Editing a nanobody against a UPF0033 domain protein

The target was a UPF0033 domain-containing protein from Actinomycetota.

Target sequence: MTDAPTGREVAVEVDASGMSCPMPVIELAKAVEGVAVGQIVRLLATDPAAKVDVPVWCRMQRQELTGQVERDRVWHFEVRRAH

Starting nanobody sequence: EVQLLESGGGEVQPGGSLRLSCAASGFTFSDYLMSWYRQAPGKQREWVSTIRSDGRAYYAESVKGRFTISRDNAKNTLYLQMSSLRAEDTAVYYCAATKPRGNYTLIGNEGMVDYWGQGTLVTVKP

Predicted starting complex, target first:
């Protein structure tokens, strides 16, 4: 199902760089609500709190955190809308 | 009044190159997110590439390293340089424009595209 998401599953990239808690998670939530079930939101964040807040939000909201990498002091989260 | 007019399609041999153009009118081209999509016969339309107003580009994995998206904001024209073409690249290619949404970049969500072109056919002969 998600085996080769050639751009079709990542529906939106949201740049929350420079935003402080809780704003990156608020932006993530808005974006997830705006995509179809099965699609992925990519969130960019620089606030270190996001490393805790995003996984916690995904767990609490039953959304799927499918990726988390840091590149050049920017955290890249990929979250698939599960419902 | 909005128009997106694709051109540059045609027949090409495997390994060949083509350059697609999309002439835009009726909106402020330099403000819009511009994309290419393609639809092969009998398949769903798929996202190919997107370029932001600031020039940052995104590519589907299937075309990365072979296709280059670009835009000329002074000429209101979007381009797709295709190289190393393969039979699976045969499709109708569509120009697409999406209104900017602040810090959001739409990558493969065709449901949020605001304007579509009519398409130009690219055929890669076996």
């Amino acid at each position: 199902m998600t085996d080769a998401p050639t751009g079709r599953e990542v529906a939106v990239e949201v740049d929350a760089s420079g935003m402080s808690c809780p704003m990156p998670v608020i932006e993530l939530a808005k974006a997830v609500e705006g995509v179809a079930v099965g699609q992925i939101v990519r969130l960019l964040a620089t606030d270190p709190a996001a490393k805790v807040d995003v996984p916690v939000w995904c767990r609490m909201q039953r959304q799927e955190l499918t990726g988390q990498v840091e590149r050049d002091r920017v955290w890249h989260f990929e979250v698939r809308r599960a419902h | 009044e909005v128009q997106l007019l694709e051109s540059g399609g045609g027949e090409v041999q495997p390994g060949g190159s083509l350059r697609l153009s999309c002439a835009a009118s009726g909106f402020t081209f330099s403000d819009y997110l511009m994309s290419w999509y393609r639809q092969a016969p009998g398949k769903q339309r798929e996202w190919v590439s997107t370029i932001r107003s600031d020039g940052r580009a995104y590519y589907a994995e299937s075309v990365k390293g072979r296709f280059t998206i670009s835009r000329d904001n002074a000429k209101n024209t979007l381009y797709l340089q295709m190289s190393s073409l393969r039979a699976e690249d045969t499709a109708v290619y569509y120009c697409a424009a999406t209104k900017p949404r602040g810090n959001y970049t739409l990558i493969g969500n065709e449901g949020m595209v605001d304007y579509w072109g009519q398409g130009t056919l690219v055929t890669v002969k076996p």

All structures and binding effects described here were computed, and none was tested experimentally.

The first mutant carried Asn109Ile in the nanobody's CDR3 loop (numbering is sequential along each chain), and it was a better predicted binder. Asn109 had only grazed the target's Ala11, Gly34 and Gln39, whereas isoleucine packed against Ala11, plausibly a better match for that nonpolar side chain. The pose also shifted, bringing the binder's Arg56 near the like-charged target residue Arg42. This mutant became the parent sequence.

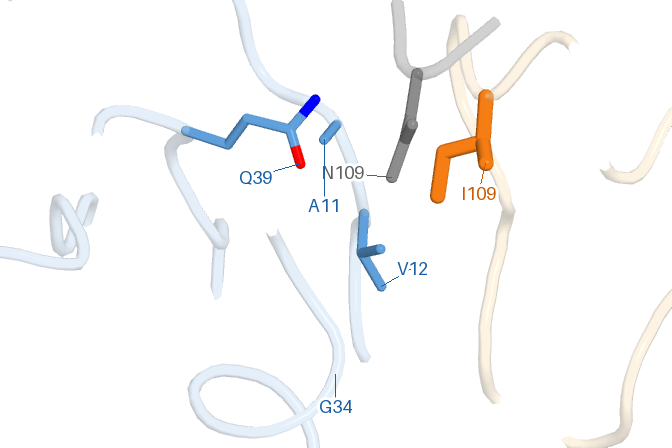
Asn109Ile, with the old side chain in gray, the new one in orange, and target residues Ala11, Val12, Gly34 and Gln39 in blue. Throughout, dashed lines are the polar contacts of just the one model drawn; the text counts only contacts that most of the models share.

Arg56Glu and Tyr58Arg, both in CDR2, were together predicted to impair binding severely. Arg56 had formed a salt bridge with the target's Glu13, which Tyr58 packed against and hydrogen bonded to. The mutant had no reliable modeled pose. Glutamate at 56 would probably repel Glu13, though either edit could have been responsible.

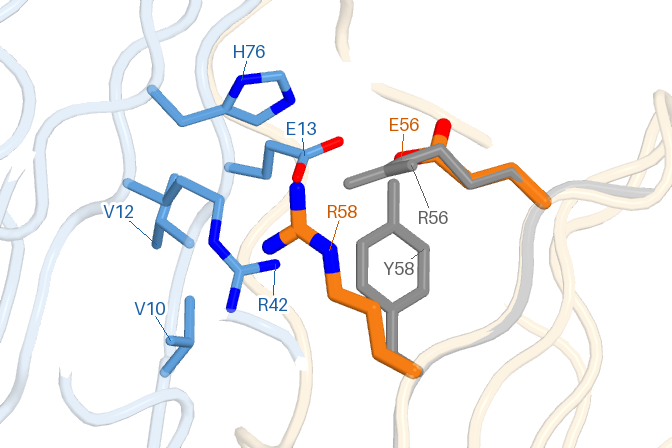
Arg56Glu and Tyr58Arg, overlaid on the parent's pose near target residues Glu13 and Arg42.

Pairing Arg52Ile in CDR2 with Tyr104Thr in CDR3 gave a much poorer predicted binder that could not be placed with confidence. Isoleucine could not keep Arg52's salt bridge to the target's Glu13, and threonine offered far less surface than the tyrosine that had rested against target residues Val12, Val14 and Ala31. Either loss may have mattered.

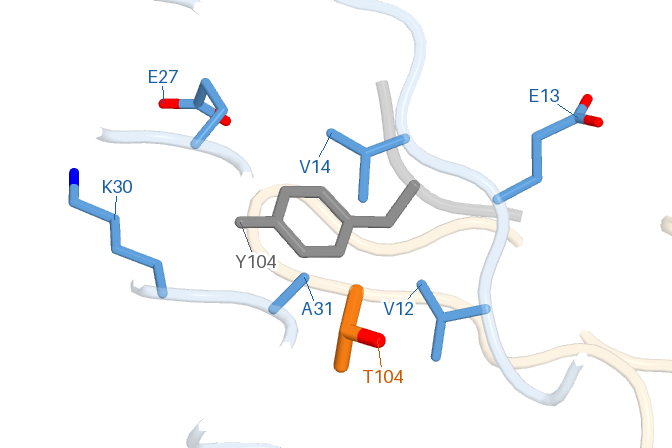
Tyr104Thr, overlaid on the parent's pose near target residues Val12, Val14 and Ala31.

For Arg56Gln with the CDR3 edit Thr105Ser, the predicted effect was strongly negative, and no convincing complex emerged. Glutamine removed a charge that had paired with the target's Glu13. Thr105 had bonded to the same residue backbone to backbone, which serine could do in principle, although it favors an extended backbone less than threonine does.

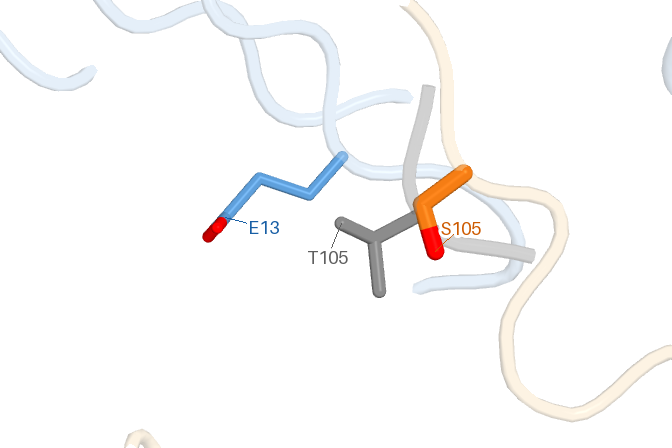
Thr105Ser, overlaid on the parent's pose beside target residue Glu13.

Thr105Tyr alone was predicted to impair binding greatly, leaving the pose uncertain. Threonine's hydrogen bonding to the target's Glu13 ran through the backbone, so the contacts did not explain the result. Perhaps its small, branched side chain helped hold the loop along the target's strand, or the ring was too bulky.

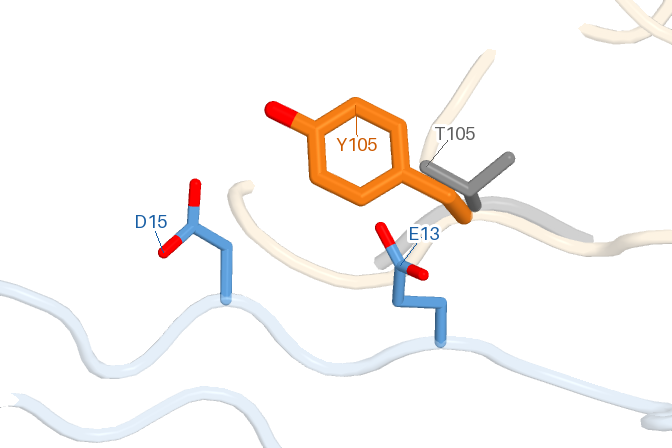
Thr105Tyr with target residues Glu13 and Asp15.

Tyr58Leu made a far poorer predicted binder, with no dependable pose. Leucine is hydrophobic but has neither a flat ring nor a hydroxyl. The likely cost was the combination of packing and hydrogen bonding that tyrosine had offered the target's Glu13.

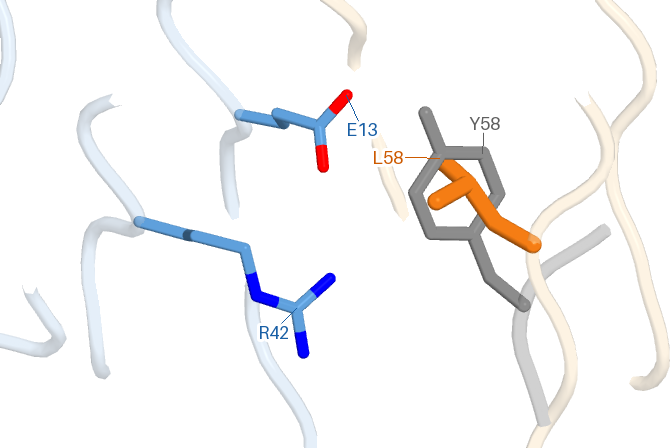
Tyr58Leu with target residues Glu13 and Arg42.

The CDR3 edit Asn103Ser had a large negative predicted effect. Asn103 had packed against the target's Asp15, bonded to that residue's backbone through both its own backbone and its side chain, and hydrogen bonded to Glu27 on the target's helix. The mutant's placement was unresolved, possibly because serine was too short to bridge these residues.

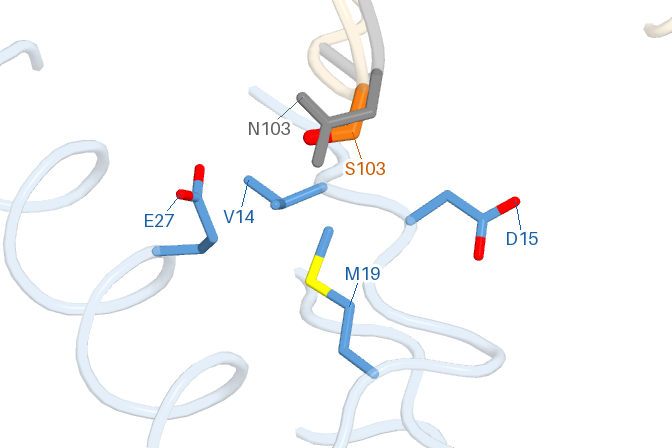
Asn103Ser with target residues Val14, Asp15, Met19 and Glu27.

The Tyr104His mutant was a much poorer predicted binder and did not settle into a clear pose. Histidine is aromatic too, but smaller and more polar than tyrosine. It was probably a weaker match for the nonpolar patch formed by the target's Val12, Val14 and Ala31.

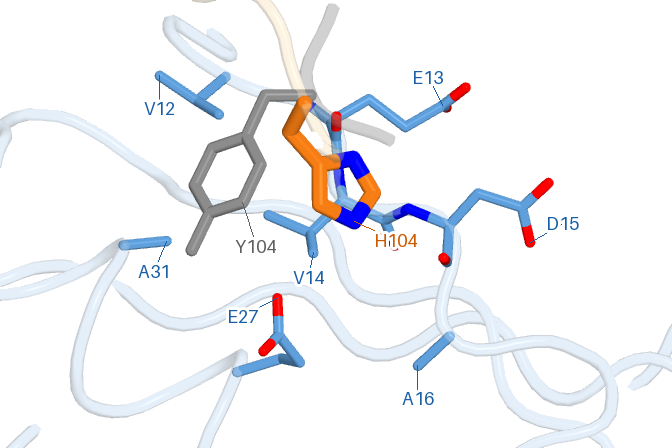
Tyr104His, overlaid on the parent's pose near target residues Val12, Val14, Glu27 and Ala31.

Tyr58Phe and the CDR3 edit Leu106Ala were jointly predicted to impair binding sharply, and the complex could not be modeled reliably. Phenylalanine kept the ring but lacked the hydroxyl for bonding to the target's Glu13. Alanine shortened a side chain that had only brushed target residues Ala11 and Val12. The hydroxyl was a reasonable suspect, but its loss was not tested alone.

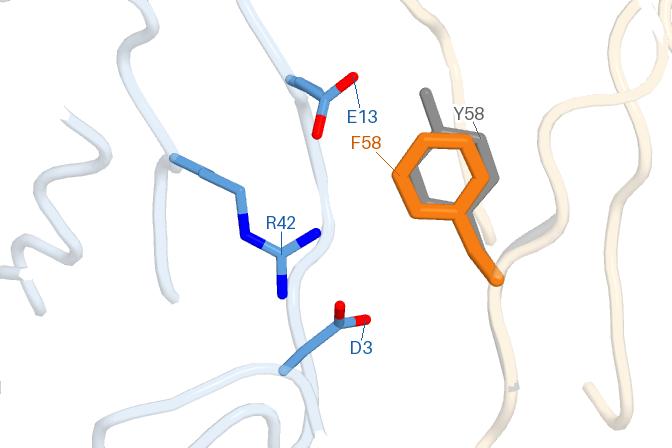
Tyr58Phe, overlaid on the parent's pose near target residues Glu13 and Arg42.

With Asn103Ile and Gly111Asp, both in CDR3, the nanobody was a much poorer predicted binder and had no well-defined pose. Isoleucine's side chain could not reproduce asparagine's hydrogen bonds to the target's Asp15 and Glu27. Gly111 had made no consistent contact, but aspartate there could have restricted the loop or added unfavorable charge.

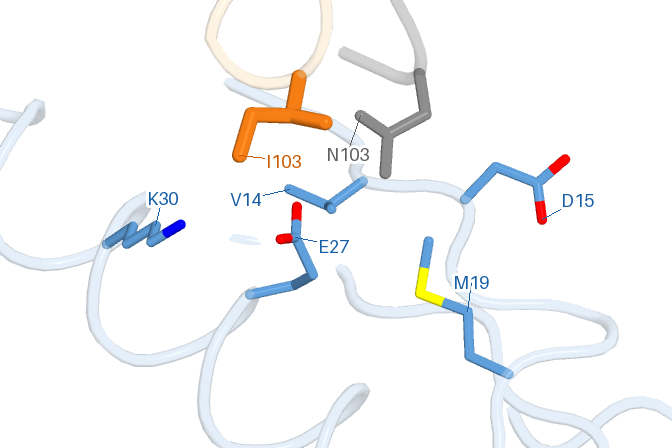
Asn103Ile, overlaid on the parent's pose near target residues Asp15 and Glu27.

Asn103Lys came next, together with Ile109Glu, and the predicted effect was strongly negative, with no trustworthy pose. Lysine's charge could complement the target's Asp15 and Glu27, but its long chain was unlikely to copy the bonding geometry of a compact amide. Glutamate, meanwhile, put a charge where isoleucine had lain against the target's nonpolar Ala11.

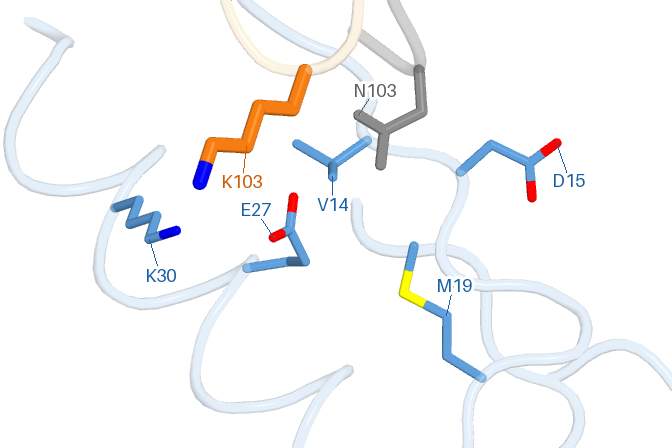
Asn103Lys, overlaid on the parent's pose near target residues Asp15, Met19 and Glu27.

Two CDR3 edits, Leu106Ile and Met112Tyr, were predicted to improve binding greatly. Ile106 packed against the target's Val12, which leucine had only skimmed, and Tyr112 lightly touched the target's Gly34, whereas methionine had had no lasting contact. The binder's Tyr104 also gave up Val12 to rest against the target's Glu27 and hydrogen bond to its backbone. The loop may have seated better against both strand and helix, though neither edit could be credited alone. Both joined Ile109 in the parent sequence.

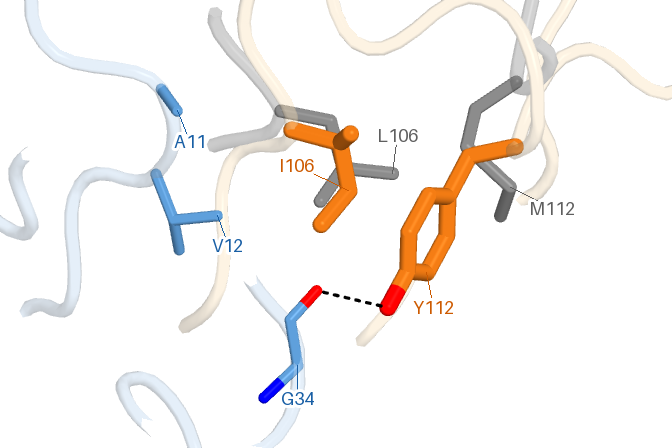
Leu106Ile and Met112Tyr with target residues Ala11, Val12 and Gly34.

Combining Asn103Lys with Thr105Ile produced a far poorer predicted binder than this new parent sequence. Both positions kept their backbone hydrogen bonds, with lysine lying against the target's Met19 and Glu27 and isoleucine against its Glu13. However, asparagine's side-chain hydrogen bonds were gone, and the binder's Tyr104 no longer packed against Glu27 or bonded to its backbone. The new packing apparently did not make up for those losses.

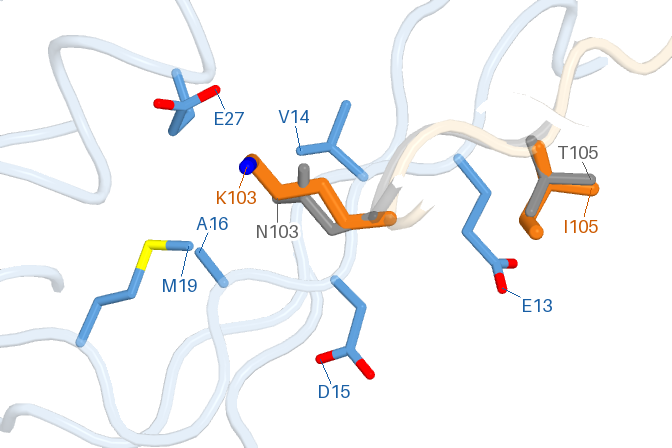
Asn103Lys and Thr105Ile with target residues Glu13, Asp15, Met19 and Glu27.

The predicted effect of Ile109Leu was roughly neutral. Leucine sat against the target's Ala11 as isoleucine had, suggesting that nonpolar character mattered more here than the exact branching. The parent sequence kept isoleucine.

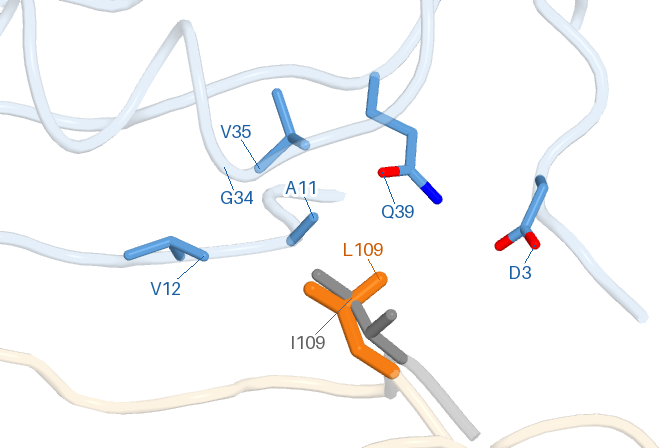
Ile109Leu with target residues Ala11, Val12, Gly34 and Gln39.

Tyr58Arg with the CDR3 edit Ile107Tyr was predicted to impair binding substantially. Arg58 replaced tyrosine's contacts with a salt bridge to the target's Glu13, but it also sat near the target's Arg42, where repulsion was likely. Tyr107 kept the packing and backbone bonding at the target's Ala11 but lost isoleucine's contact with neighboring Val10. The binder's Tyr104 also shifted its packing from the target's Glu27 back to Val12. Any of these changes could have contributed.

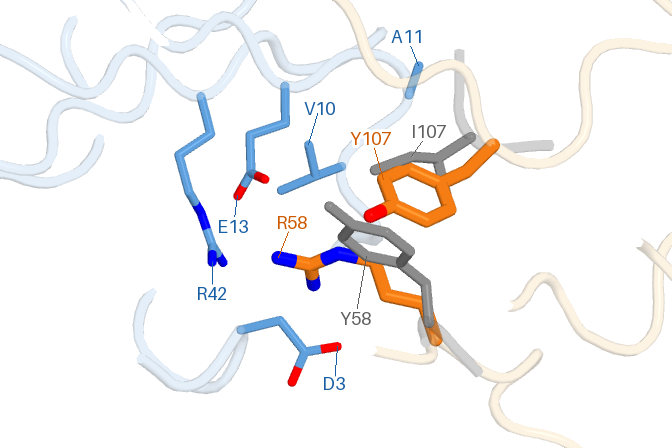
Ile107Tyr and Tyr58Arg with target residues Val10, Ala11, Glu13 and Arg42.

A mutant carrying Tyr104Glu and the reversion Ile106Leu was a much poorer predicted binder, and its position on the target was unclear. Tyr104 had packed against the target's Val14, Glu27 and Ala31 and hydrogen bonded to both the backbone and side chain of Glu27. Glutamate removed the ring and would probably repel that acidic residue, while the reversion may have loosened the contact with the target's Val12.

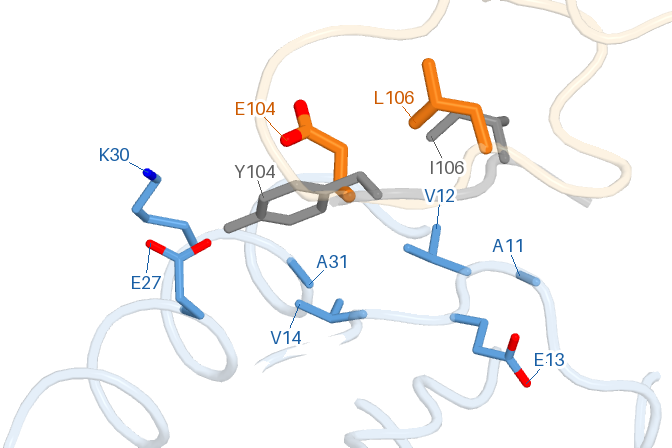
Tyr104Glu and Ile106Leu, overlaid on the parent's pose near target residues Val12, Val14, Glu27 and Ala31.

For Ile107Thr, the predicted effect was large and negative. Threonine kept the backbone pairing with the target's Ala11 and added hydrogen bonds to the backbones of Val10 and Ala11, and the binder's Gly108 gained a backbone bond to Ala11 too. But isoleucine's packing against both target residues disappeared, and the binder's Tyr104 traded its contacts with the target's Glu27 for packing against Val12. Nonpolar fit at 107 seemed to be worth more than the added hydrogen bonds.

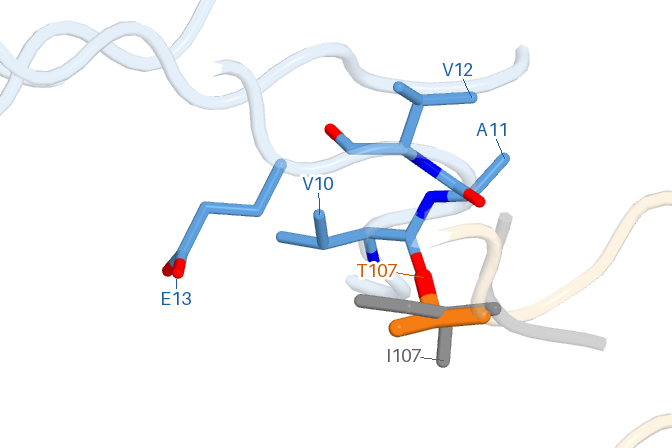
Ile107Thr with target residues Val10, Ala11, Val12 and Glu13.

Gly108Asn, in CDR3, had a strongly positive predicted effect. Glycine had not engaged the target consistently, whereas asparagine hydrogen bonded to the backbone of the target's Val10 and packed against Ala11. This likely extended the loop's grip without sacrificing existing contacts. The edit was carried into the parent sequence.

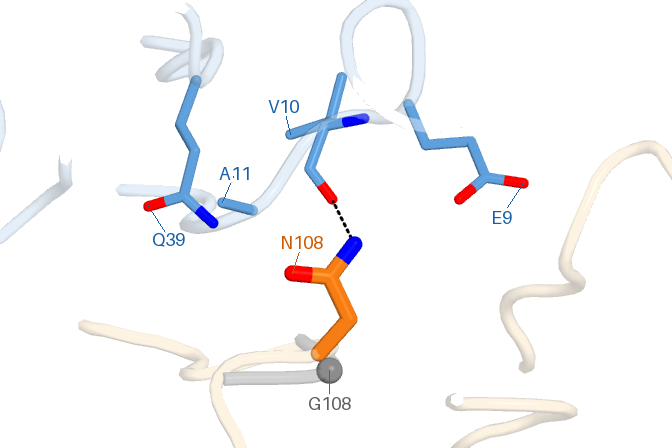
Gly108Asn with target residues Glu9, Val10, Ala11 and Gln39.

Arg56Lys and Thr105Asn together gave a poorer predicted binder. Like arginine, lysine formed a salt bridge with the target's Glu13 and lay near its Arg42, and Asn105 preserved the backbone bonding to Glu13. The contacts at the edited positions therefore did not explain the decline, although the binder's Ile107 lost its packing against the target's Val10, hinting at a subtle change in the loop's fit.

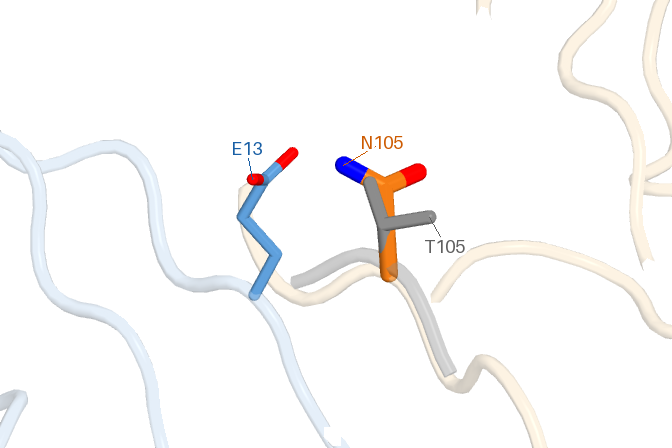
Thr105Asn with target residue Glu13.

The best design overall was the mutant that combined Leu106Ile, Gly108Asn, Asn109Ile and Met112Tyr. It was a far better predicted binder than the starting nanobody, and its interface was modeled with confidence.

Final nanobody sequence: EVQLLESGGGEVQPGGSLRLSCAASGFTFSDYLMSWYRQAPGKQREWVSTIRSDGRAYYAESVKGRFTISRDNAKNTLYLQMSSLRAEDTAVYYCAATKPRGNYTIINIEGYVDYWGQGTLVTVKP

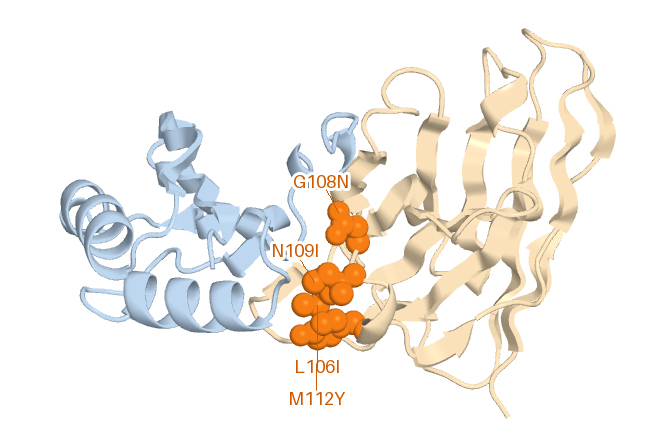
The whole final complex, with the target in pale blue, the binder in pale orange, and the side chains that differ from the start as orange spheres.

For this target, the predictions favored a CDR3 that ran alongside the target's strand and the loop leading into it, with binder positions 103, 105 and 107 bonded backbone to backbone with target residues Asp15, Glu13 and Ala11. They favored asparagine at 103 to bridge the target's Asp15 and Glu27, tyrosine at 104 to fit between strand and helix, and threonine at 105, for reasons the contacts left unclear. The gains came farther along the loop. There the preferred arrangement set isoleucines at 106 and 107, and isoleucine or leucine at 109, against the target's nonpolar Val10, Ala11 and Val12, with asparagine at 108 reaching the Val10 backbone. The binder's Tyr112 arrived with Ile106, so its own contribution remained unknown.

In CDR2, the predictions favored keeping Arg52, Arg56 and Tyr58 around the target's Glu13. The binder's framework residues Trp47 and Glu61 also met the target's Glu9, but were never varied. The modeled outcomes argued against shrinking the tyrosines at 58 and 104, replacing Asn103 or Thr105, and exchanging the packing at 107 for hydrogen bonds. More tentatively, because those edits came in pairs, they argued against removing positive charge near the target's Glu13, adding more beside its Arg42, or placing acidic side chains against its nonpolar patches.